# Tuning a minibinder against phosphoglycolate phosphatase

The target is a bacterial phosphoglycolate phosphatase: MKPVRGIIYDCDGVLFESRAANLAYYNSVLKSFDAAPVSAADRELARICHTAASPEVFSALLGADRVTSAMVVAQGLDYRQFIPHMSPEPGLVEALATLSTFLPLAVATNRGNSMSEILSHFSLGQFFQVVITSRDVPRPKPAPDMLHLAARRLGLATEELLFVGDSELDRQAAAAAGIRFVGYKPDGENEGEGVRINAHRELVELLQSEGVLPGA

The starting design is a 93-residue minibinder: NEEFKKELVEFYNMLAFYFNKLQDMRNDDDYTKDEVEEALEEFKEVFEEFKEAVKDHEEDEAVKQLKKDYESLLEALEELLEDYKNGRGRRRR

Modelled complex:
């Protein structure tokens, strides 16, 4: 097994608790179509809002024939109004500060335009050498495209990378890319191959135990 | 059918990607004619894949709308390439 030399992070559910922000964002678009809002109790639709890129979300919420018009409405929204509904995951900043001292870090997210604004708002952009969004690739997760692009921009082989995600889409993307997967508080019954963590500090401890980082 | 709906979403993702590339090429003087031509040829291939994928669904309203969107983007990319052939978009230095 090659030692880890770089880490790629998903955003939603990994860097941020963002479910409420995602619902608020999509429900703001749904108003323009007089469509019923998605409740957090609508488990499948809420999950799609949290994990999928916008074309898939709008297809599920409004039907495939309205995707383009929904995307146009979404382009007119100021994402700053939704940021109050999200917060960094516990222990994230401390873990990023430690890890970035030893390894390059990247983001790979199905989010689009909002990603740069979110990183700026929370002052997290300094930790990431590479940020890949749905704007940078023709195919979002679960396709491997953004993980391959992150590997190229980091200048690392896929065997030298670790991808931290919380969803089945993330695990599928990592498997397709040939990149080691770590599940951060993963949803679902299938844990798949790889390590599961429940706190960002546990990734630091894992890499210490593998000799990637110095011991505590 | 759900599999077909997923396939349409993939073609919406590709449309969004090339639309964003078009906007980038319109707003940035660093692109070359060859890069614009490459983007156009790539998009033509995607459009042919789309037409093949939807050939048995031509009366579907989402298919009709997506086809119009693809045709519009193709025309815009062709227009941009023609502008580059006439010396527009080149770096002046």
């Amino acid at each position: 097994m090659k030692p880890v030399r770089g880490i790629i992070y998903d955003c939603d559910g990994v860097l941020f608790e963002s479910r409420a922000a995602n619902l608020a964002y999509y429900n703001s678009v749904l108003k323009s179509f007089d469509a019923a809002p998605v409740s957090a109790a609508d488990r499948e639709l809420a999950r799609i809002c949290h994990t999928a890129a916008s074309p898939e979300v709008f297809s599920a919420l409004l039907g495939a024939d309205r995707v383009t018009s929904a995307m146009v409405v979404a382009q007119g929204l100021d994402y700053r109004q939704f940021i109050p509904h999200m917060s960094p995951e516990p222990g994230l900043v401390e873990a990023l500060a430690t890890l970035s001292t030893f390894l390059p870090l990247a983001v790979a997210t199905n989010r689009g335009n909002s990603m740069s604004e979110i990183l700026s708002h929370f002052s997290l952009g300094q930790f990431f050498q590479v940020v890949i969004t749905s704007r940078d690739v023709p195919r979002p997760k679960p396709a491997p495209d953004m993980l391959h692009l992150a590997a190229r921009r980091l200048g690392l082989a896929t065997e030298e990378l670790l991808f931290v995600g919380d969803s089945e889409l993330d695990r599928q993307a990592a498997a397709a890319a040939g990149i080691r997967f770590v599940g951060y508080k993963p949803d679902g019954e299938n844990e798949g191959e790889g390590v599961r963590i429940n706190a960002h500090r546990e990734l630091v401890e894992l890499l210490q135990s593998e000799g990637v980082l110095p011991g505590a | 059918n759900e599999e077909f709906k997923k396939e349409l979403v993939e073609f919406y993702n590709m449309l969004a990607f090339y639309f964003n590339k078009l906007q980038d090429m319109r707003n940035d003087d660093d692109y070359t004619k060859d890069e614009v031509e490459e983007a156009l040829e790539e998009f033509k291939e995607v459009f042919e894949e789309f037409k093949e994928a939807v050939k048995d669904h031509e009366e579907d309203e989402a298919v009709k709308q997506l086809k119009k969107d693809y045709e519009s983007l193709l025309e815009a990319l062709e227009e941009l390439l023609e502008d580059y052939k006439n010396g527009r978009g080149r770096r002046r230095r």

The site has two parts. One is a helical patch that includes target Pro55, Glu56, Ala64, Asp65, Val67 and Thr68. The other runs from target Arg135 and Asp136 into a loop spanning Val137 to Pro140. The binder's first helix reaches both parts, while its third meets the helical patch.

All structures and outcomes here come from computation, with nothing measured at the bench. Each step mutates the running best, initially the starting design, and is compared with it.

## Step 1: Asn13Asp and Asp69Glu

Together, Asn13Asp and Asp69Glu are predicted to be very harmful. Binder Asn13 rests against target Pro55 and Pro140, and binder Asp69 hydrogen-bonds to target Thr68. A charge beside the prolines or a longer reach to the threonine could be responsible, but the variant has no reliable binding pose to inspect. Both mutations are dropped.

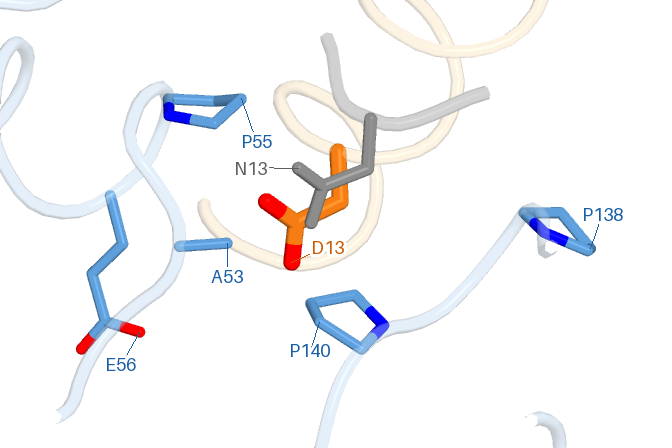
Asn13Asp near target Pro55, Pro138 and Pro140, with the old side chain gray, the new one orange and target residues blue. Here and below, any dashes link polar atoms that lie close in one sampled model; a bond that most other predictions lack is treated as absent in the text.

## Step 2: Asn20Arg

With Asn20Arg, predicted affinity is far lower. Asn20, on the binder's first helix, lies against target Arg135 and hydrogen-bonds to it. Arginine would bring two positive charges together, which may be why the variant cannot be placed with confidence. Asn20 stays.

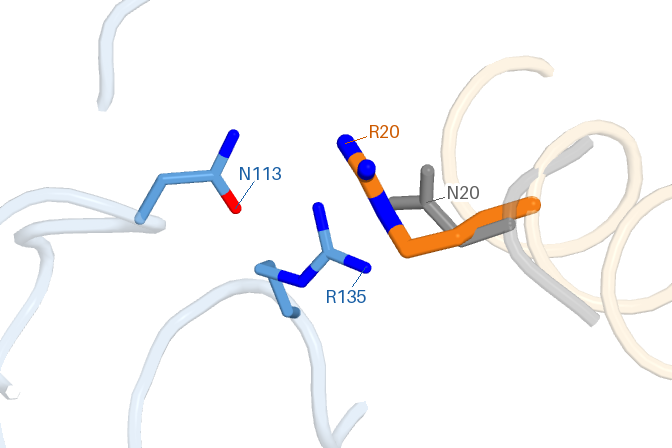
Asn20Arg with target Asn113 and Arg135.

## Step 3: Arg90Pro

Arg90Pro is predicted to be harmless, with no clear gain. Neither side chain at this binder loop position keeps a lasting contact with the target, so the interface probably has little stake in it. The running best is unchanged.

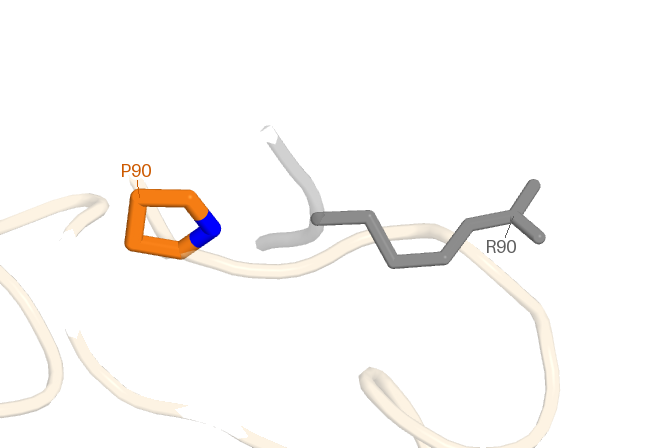
Arg90Pro, with the old binder overlaid on the new pose and no target residue near enough to draw.

## Step 4: Phe17His

Phe17His gives a poorer predicted binder and is set aside. From the first helix, Phe17 covers target Asp136, Val137 and Pro138. The variant's placement is uncertain, but the smaller, more polar histidine ring plausibly makes a worse partner for valine and proline.

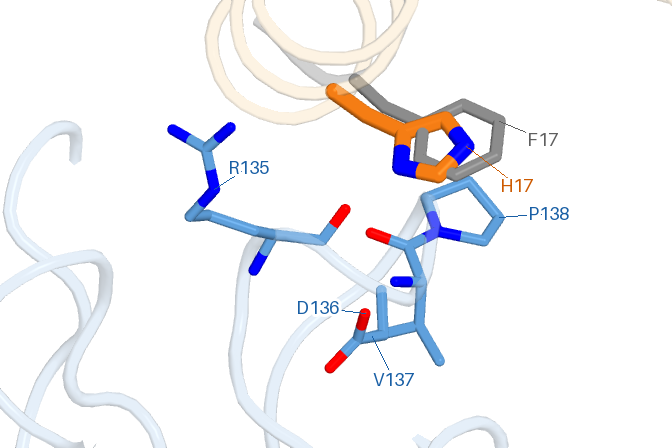
Phe17His beside target Arg135 through Pro138.

## Step 5: Asn20Gln and Ala62Pro

The pair Asn20Gln and Ala62Pro is computed to be strongly unfavorable. Glutamine's extra length may spoil the hydrogen bond to target Arg135. Proline could distort the binder's third helix where Ala62 meets target Ala64 and Asp65. No dependable pose emerges, and neither mutation is kept.

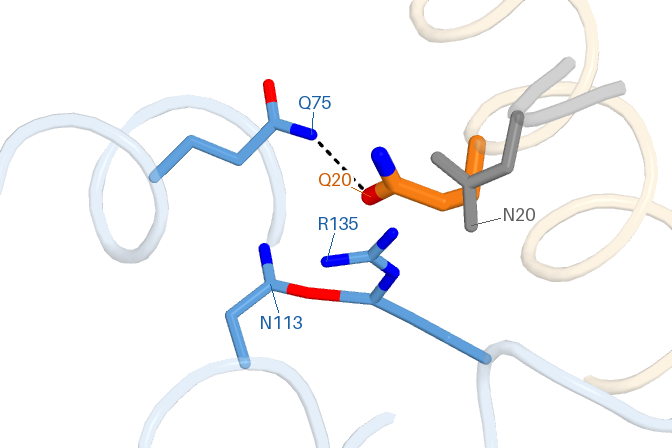
Asn20Gln with target Gln75, Asn113 and Arg135.

## Step 6: Asn20Glu and Asp69Leu

Combining Asn20Glu with Asp69Leu makes a much poorer predicted binder, which is discarded. Glutamate might in principle pair with target Arg135, but leucine cannot reproduce the hydrogen bond from binder Asp69 to target Thr68. The new contacts are uncertain, and either mutation could account for the loss.

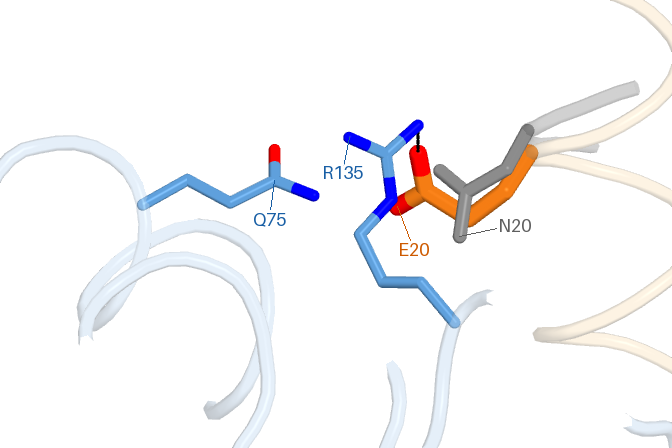
Asn20Glu with target Gln75 and Arg135.

## Step 7: Ala62Lys

On its own, Ala62Lys is predicted to be very harmful. Lysine looks like a natural partner for target Asp65, yet the variant finds no convincing fit. Binder Ala62 already touches target Ala64 and Asp65, so there may be room for only a small side chain. Alanine remains.

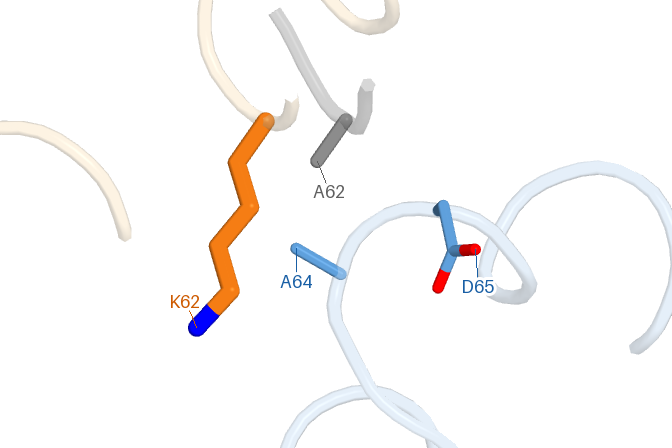
Ala62Lys next to target Ala64 and Asp65.

## Step 8: Val9Gln and Asn20Ser

After Val9Gln and Asn20Ser, predicted affinity is much lower, so neither carries forward. Binder Val9, in the first helix, leans on target Glu56. Glutamine makes that position polar, while serine may be too short to reach target Arg135. Without a trustworthy pose, both explanations are tentative.

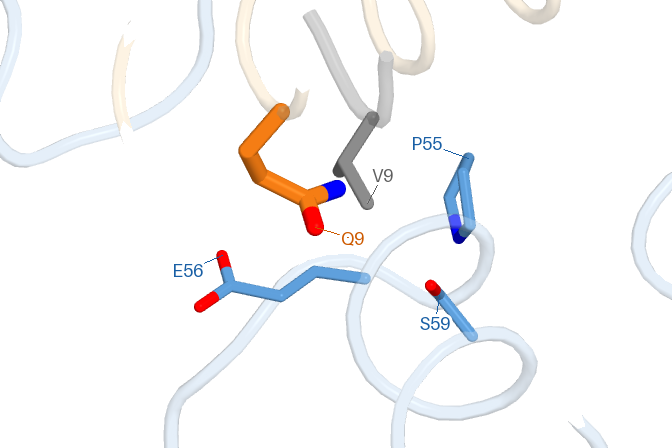
Val9Gln with target Pro55, Glu56 and Ser59.

## Step 9: Asn20Arg and Ala62Gln

Asn20Arg returns alongside Ala62Gln, and the result is computed to be highly unfavorable. The binding geometry is again unresolved. Repulsion from target Arg135 could suffice, since Asn20Arg fares badly alone, so the effect of glutamine near target Ala64 and Asp65 is unknown. The running best stands.

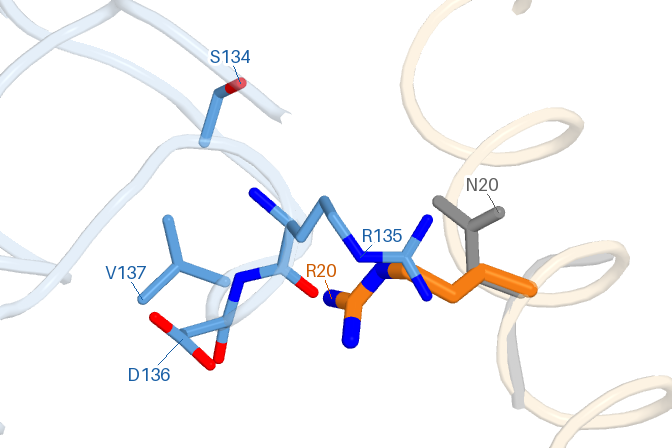
Asn20Arg, with the variant overlaid on the earlier design's pose, near target Ser134 through Val137.

## Step 10: Met14Glu and Asp24Ser

Met14Glu with Asp24Ser is predicted to be harmful. In the binder's first helix, Met14 touches target Arg139 and Asp24 forms a salt bridge with target Arg135. Serine gives up that charge pairing, and a glutamate near Arg139 apparently does not compensate. The variant lacks a reliable pose and is dropped.

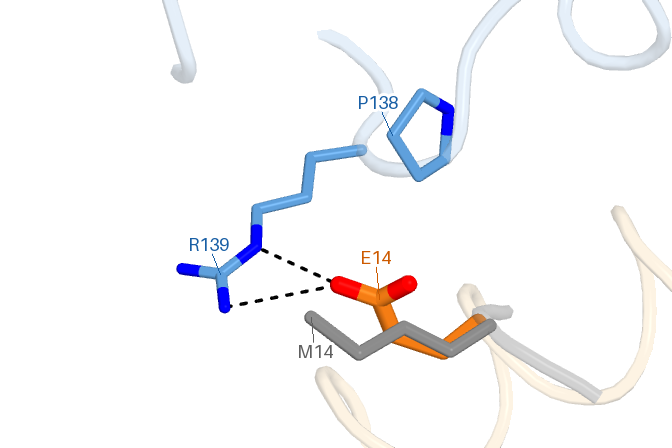
Met14Glu beside target Pro138 and Arg139.

## Step 11: Asn13Val and Phe17Tyr

Asn13Val and Phe17Tyr yield a poorer predicted binder and are not retained. Valine meets target Pro55 and Pro140, as asparagine does. Tyrosine keeps the ring's contacts with target Asp136, Val137 and Pro138 and adds Arg135. These contacts do not explain the decline.

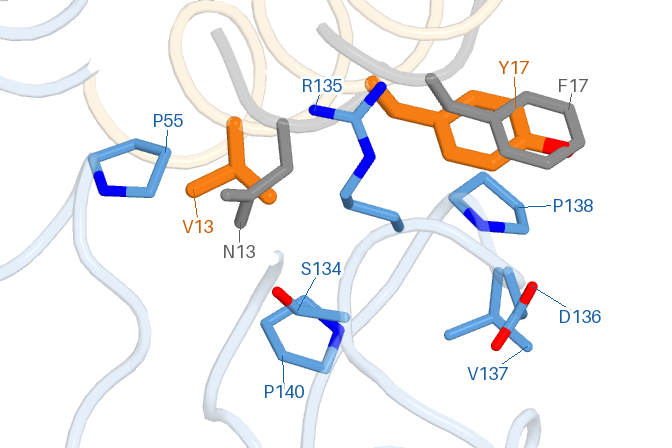
Phe17Tyr and Asn13Val with target Pro55, Arg135 through Pro138, and Pro140.

## Step 12: Asn13Asp and Asp24Gln

With Asn13Asp and Asp24Gln, predicted affinity is far lower. The first would put a charge against target Pro55 and Pro140, and the second removes the charge that pairs with target Arg135. Either could leave the binder without a well-defined position. Both are rejected.

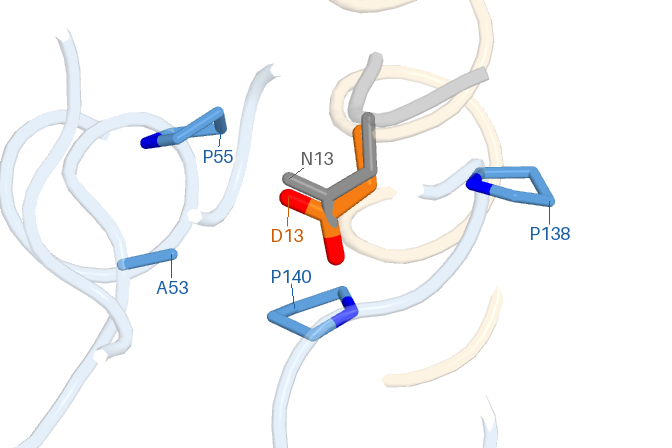
Asn13Asp among target Ala53, Pro55, Pro138 and Pro140.

## Step 13: Tyr12Phe

Tyr12Phe is predicted to be helpful and becomes part of the running best. Tyr12, on the binder's first helix, sits against target Ala64 and Val67 and hydrogen-bonds to the Ala64 backbone. Phenylalanine loses that bond but keeps both packing contacts. This nonpolar spot may not repay the cost of stripping water from a hydroxyl.

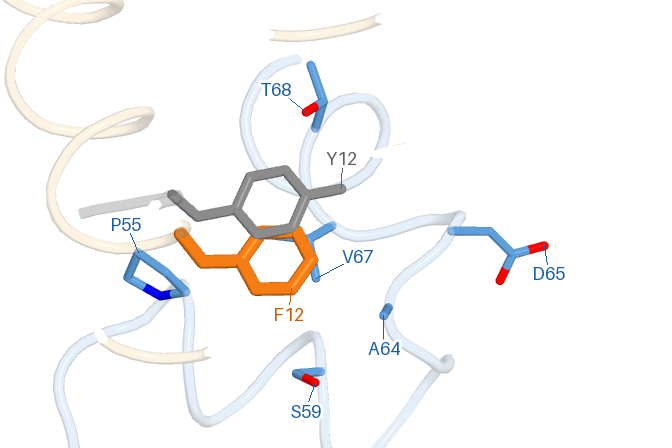
Tyr12Phe with target residues including Ser59, Ala64 and Val67.

## Step 14: Phe17Trp

Phe17Trp is computed to be unfavorable. In the running best, binder Phe17 spans target Arg135 through Pro138. Tryptophan gains a hydrogen bond to the Val137 backbone but lies against only Val137 and Pro138, and binder Met14 loses touch with target Arg139. The larger ring may cost more in packing than its bond returns. Phe17 stays.

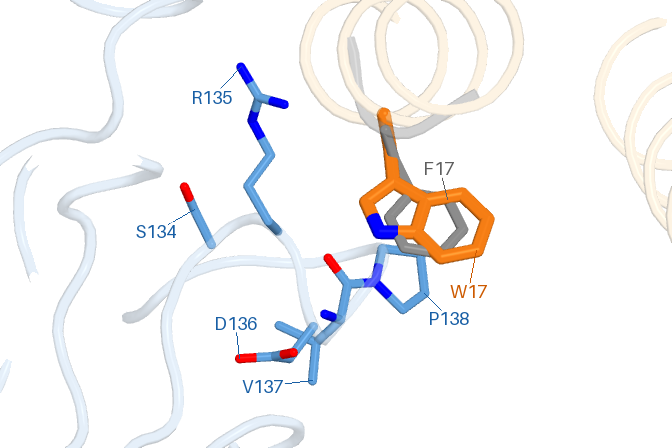
Phe17Trp alongside target Ser134 through Pro138.

## Step 15: Val9Leu and Phe12Leu

Val9Leu and Phe12Leu make a far better predicted binder, the new running best. Binder Leu9 keeps the contact with target Glu56, while Leu12 touches target Val67 but not Ala64. Elsewhere, binder Phe19 gains a contact with target Gln75, and binder Met14 parts from target Arg139. The leucines may let the first helix settle more comfortably, though neither can be credited alone.

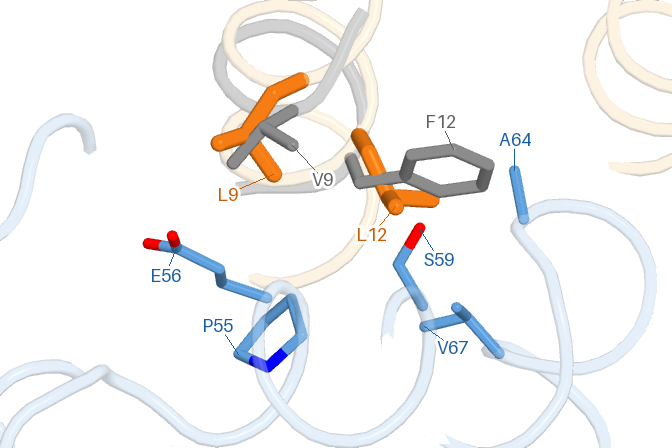
Phe12Leu and Val9Leu with target Pro55, Glu56, Ser59, Ala64 and Val67.

## Step 16: Phe19Leu and Glu61Lys

With Phe19Leu and Glu61Lys, predicted affinity is higher, and both are kept. Binder Phe19 lies across target Met71, Val72 and Gln75, whereas leucine only grazes Met71. On the third helix, Glu61 has no consistent target partner, but lysine forms a salt bridge with target Asp65. That pairing is a plausible source of the gain, although the two mutations are not tested separately.

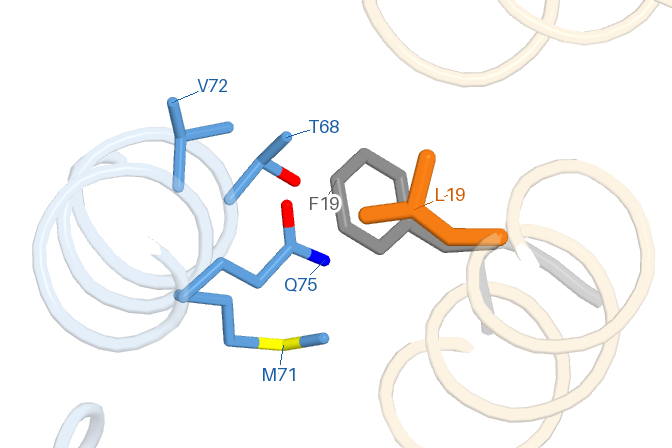
Phe19Leu with target Thr68, Met71, Val72 and Gln75.

## The resulting design

The overall best carries Val9Leu, Tyr12Leu (by way of phenylalanine), Phe19Leu and Glu61Lys. It is a far better predicted binder than the start, with a confidently modelled interface in which Leu12 touches both Ala64 and Val67 of the target.

Its sequence is: NEEFKKELLEFLNMLAFYLNKLQDMRNDDDYTKDEVEEALEEFKEVFEEFKEAVKDHEEDKAVKQLKKDYESLLEALEELLEDYKNGRGRRRR

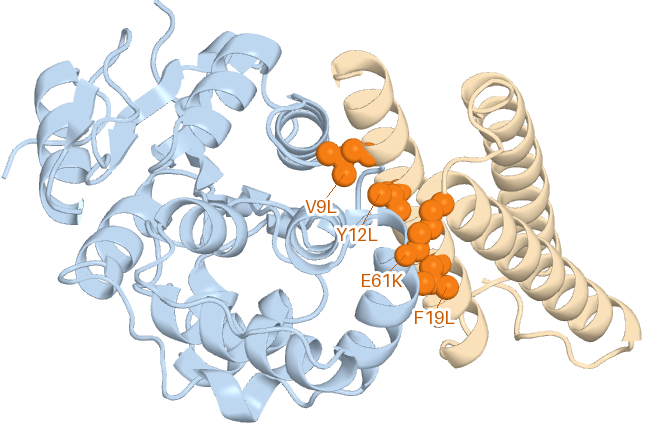
The whole final complex, with the target pale blue, the binder pale orange and side chains that differ from the start as orange spheres.

## What this target wants

Around target Arg135 and the adjoining loop, the predictions favor the binder's original residues: Asn20 for a hydrogen bond, Asp24 for a salt bridge and Phe17 for packing. Histidine and tryptophan at position 17 and arginine at position 20 are each unfavorable alone. The case for keeping binder Asn13, Met14 and Asp24 is less direct, because they change only in paired mutations.

On the helical patch, the predictions favor leucines at binder positions 9 and 12, facing target Glu56, Ala64 and Val67, and a small alanine at position 62. Paired mutations also support binder Lys61 opposite target Asp65 and binder Asp69 bonded to target Thr68, and suggest that position 19 needs no aromatic ring.

The predictions argue against positive charge facing target Arg135, long side chains at binder position 62, and trading a good nonpolar fit for an extra hydrogen bond.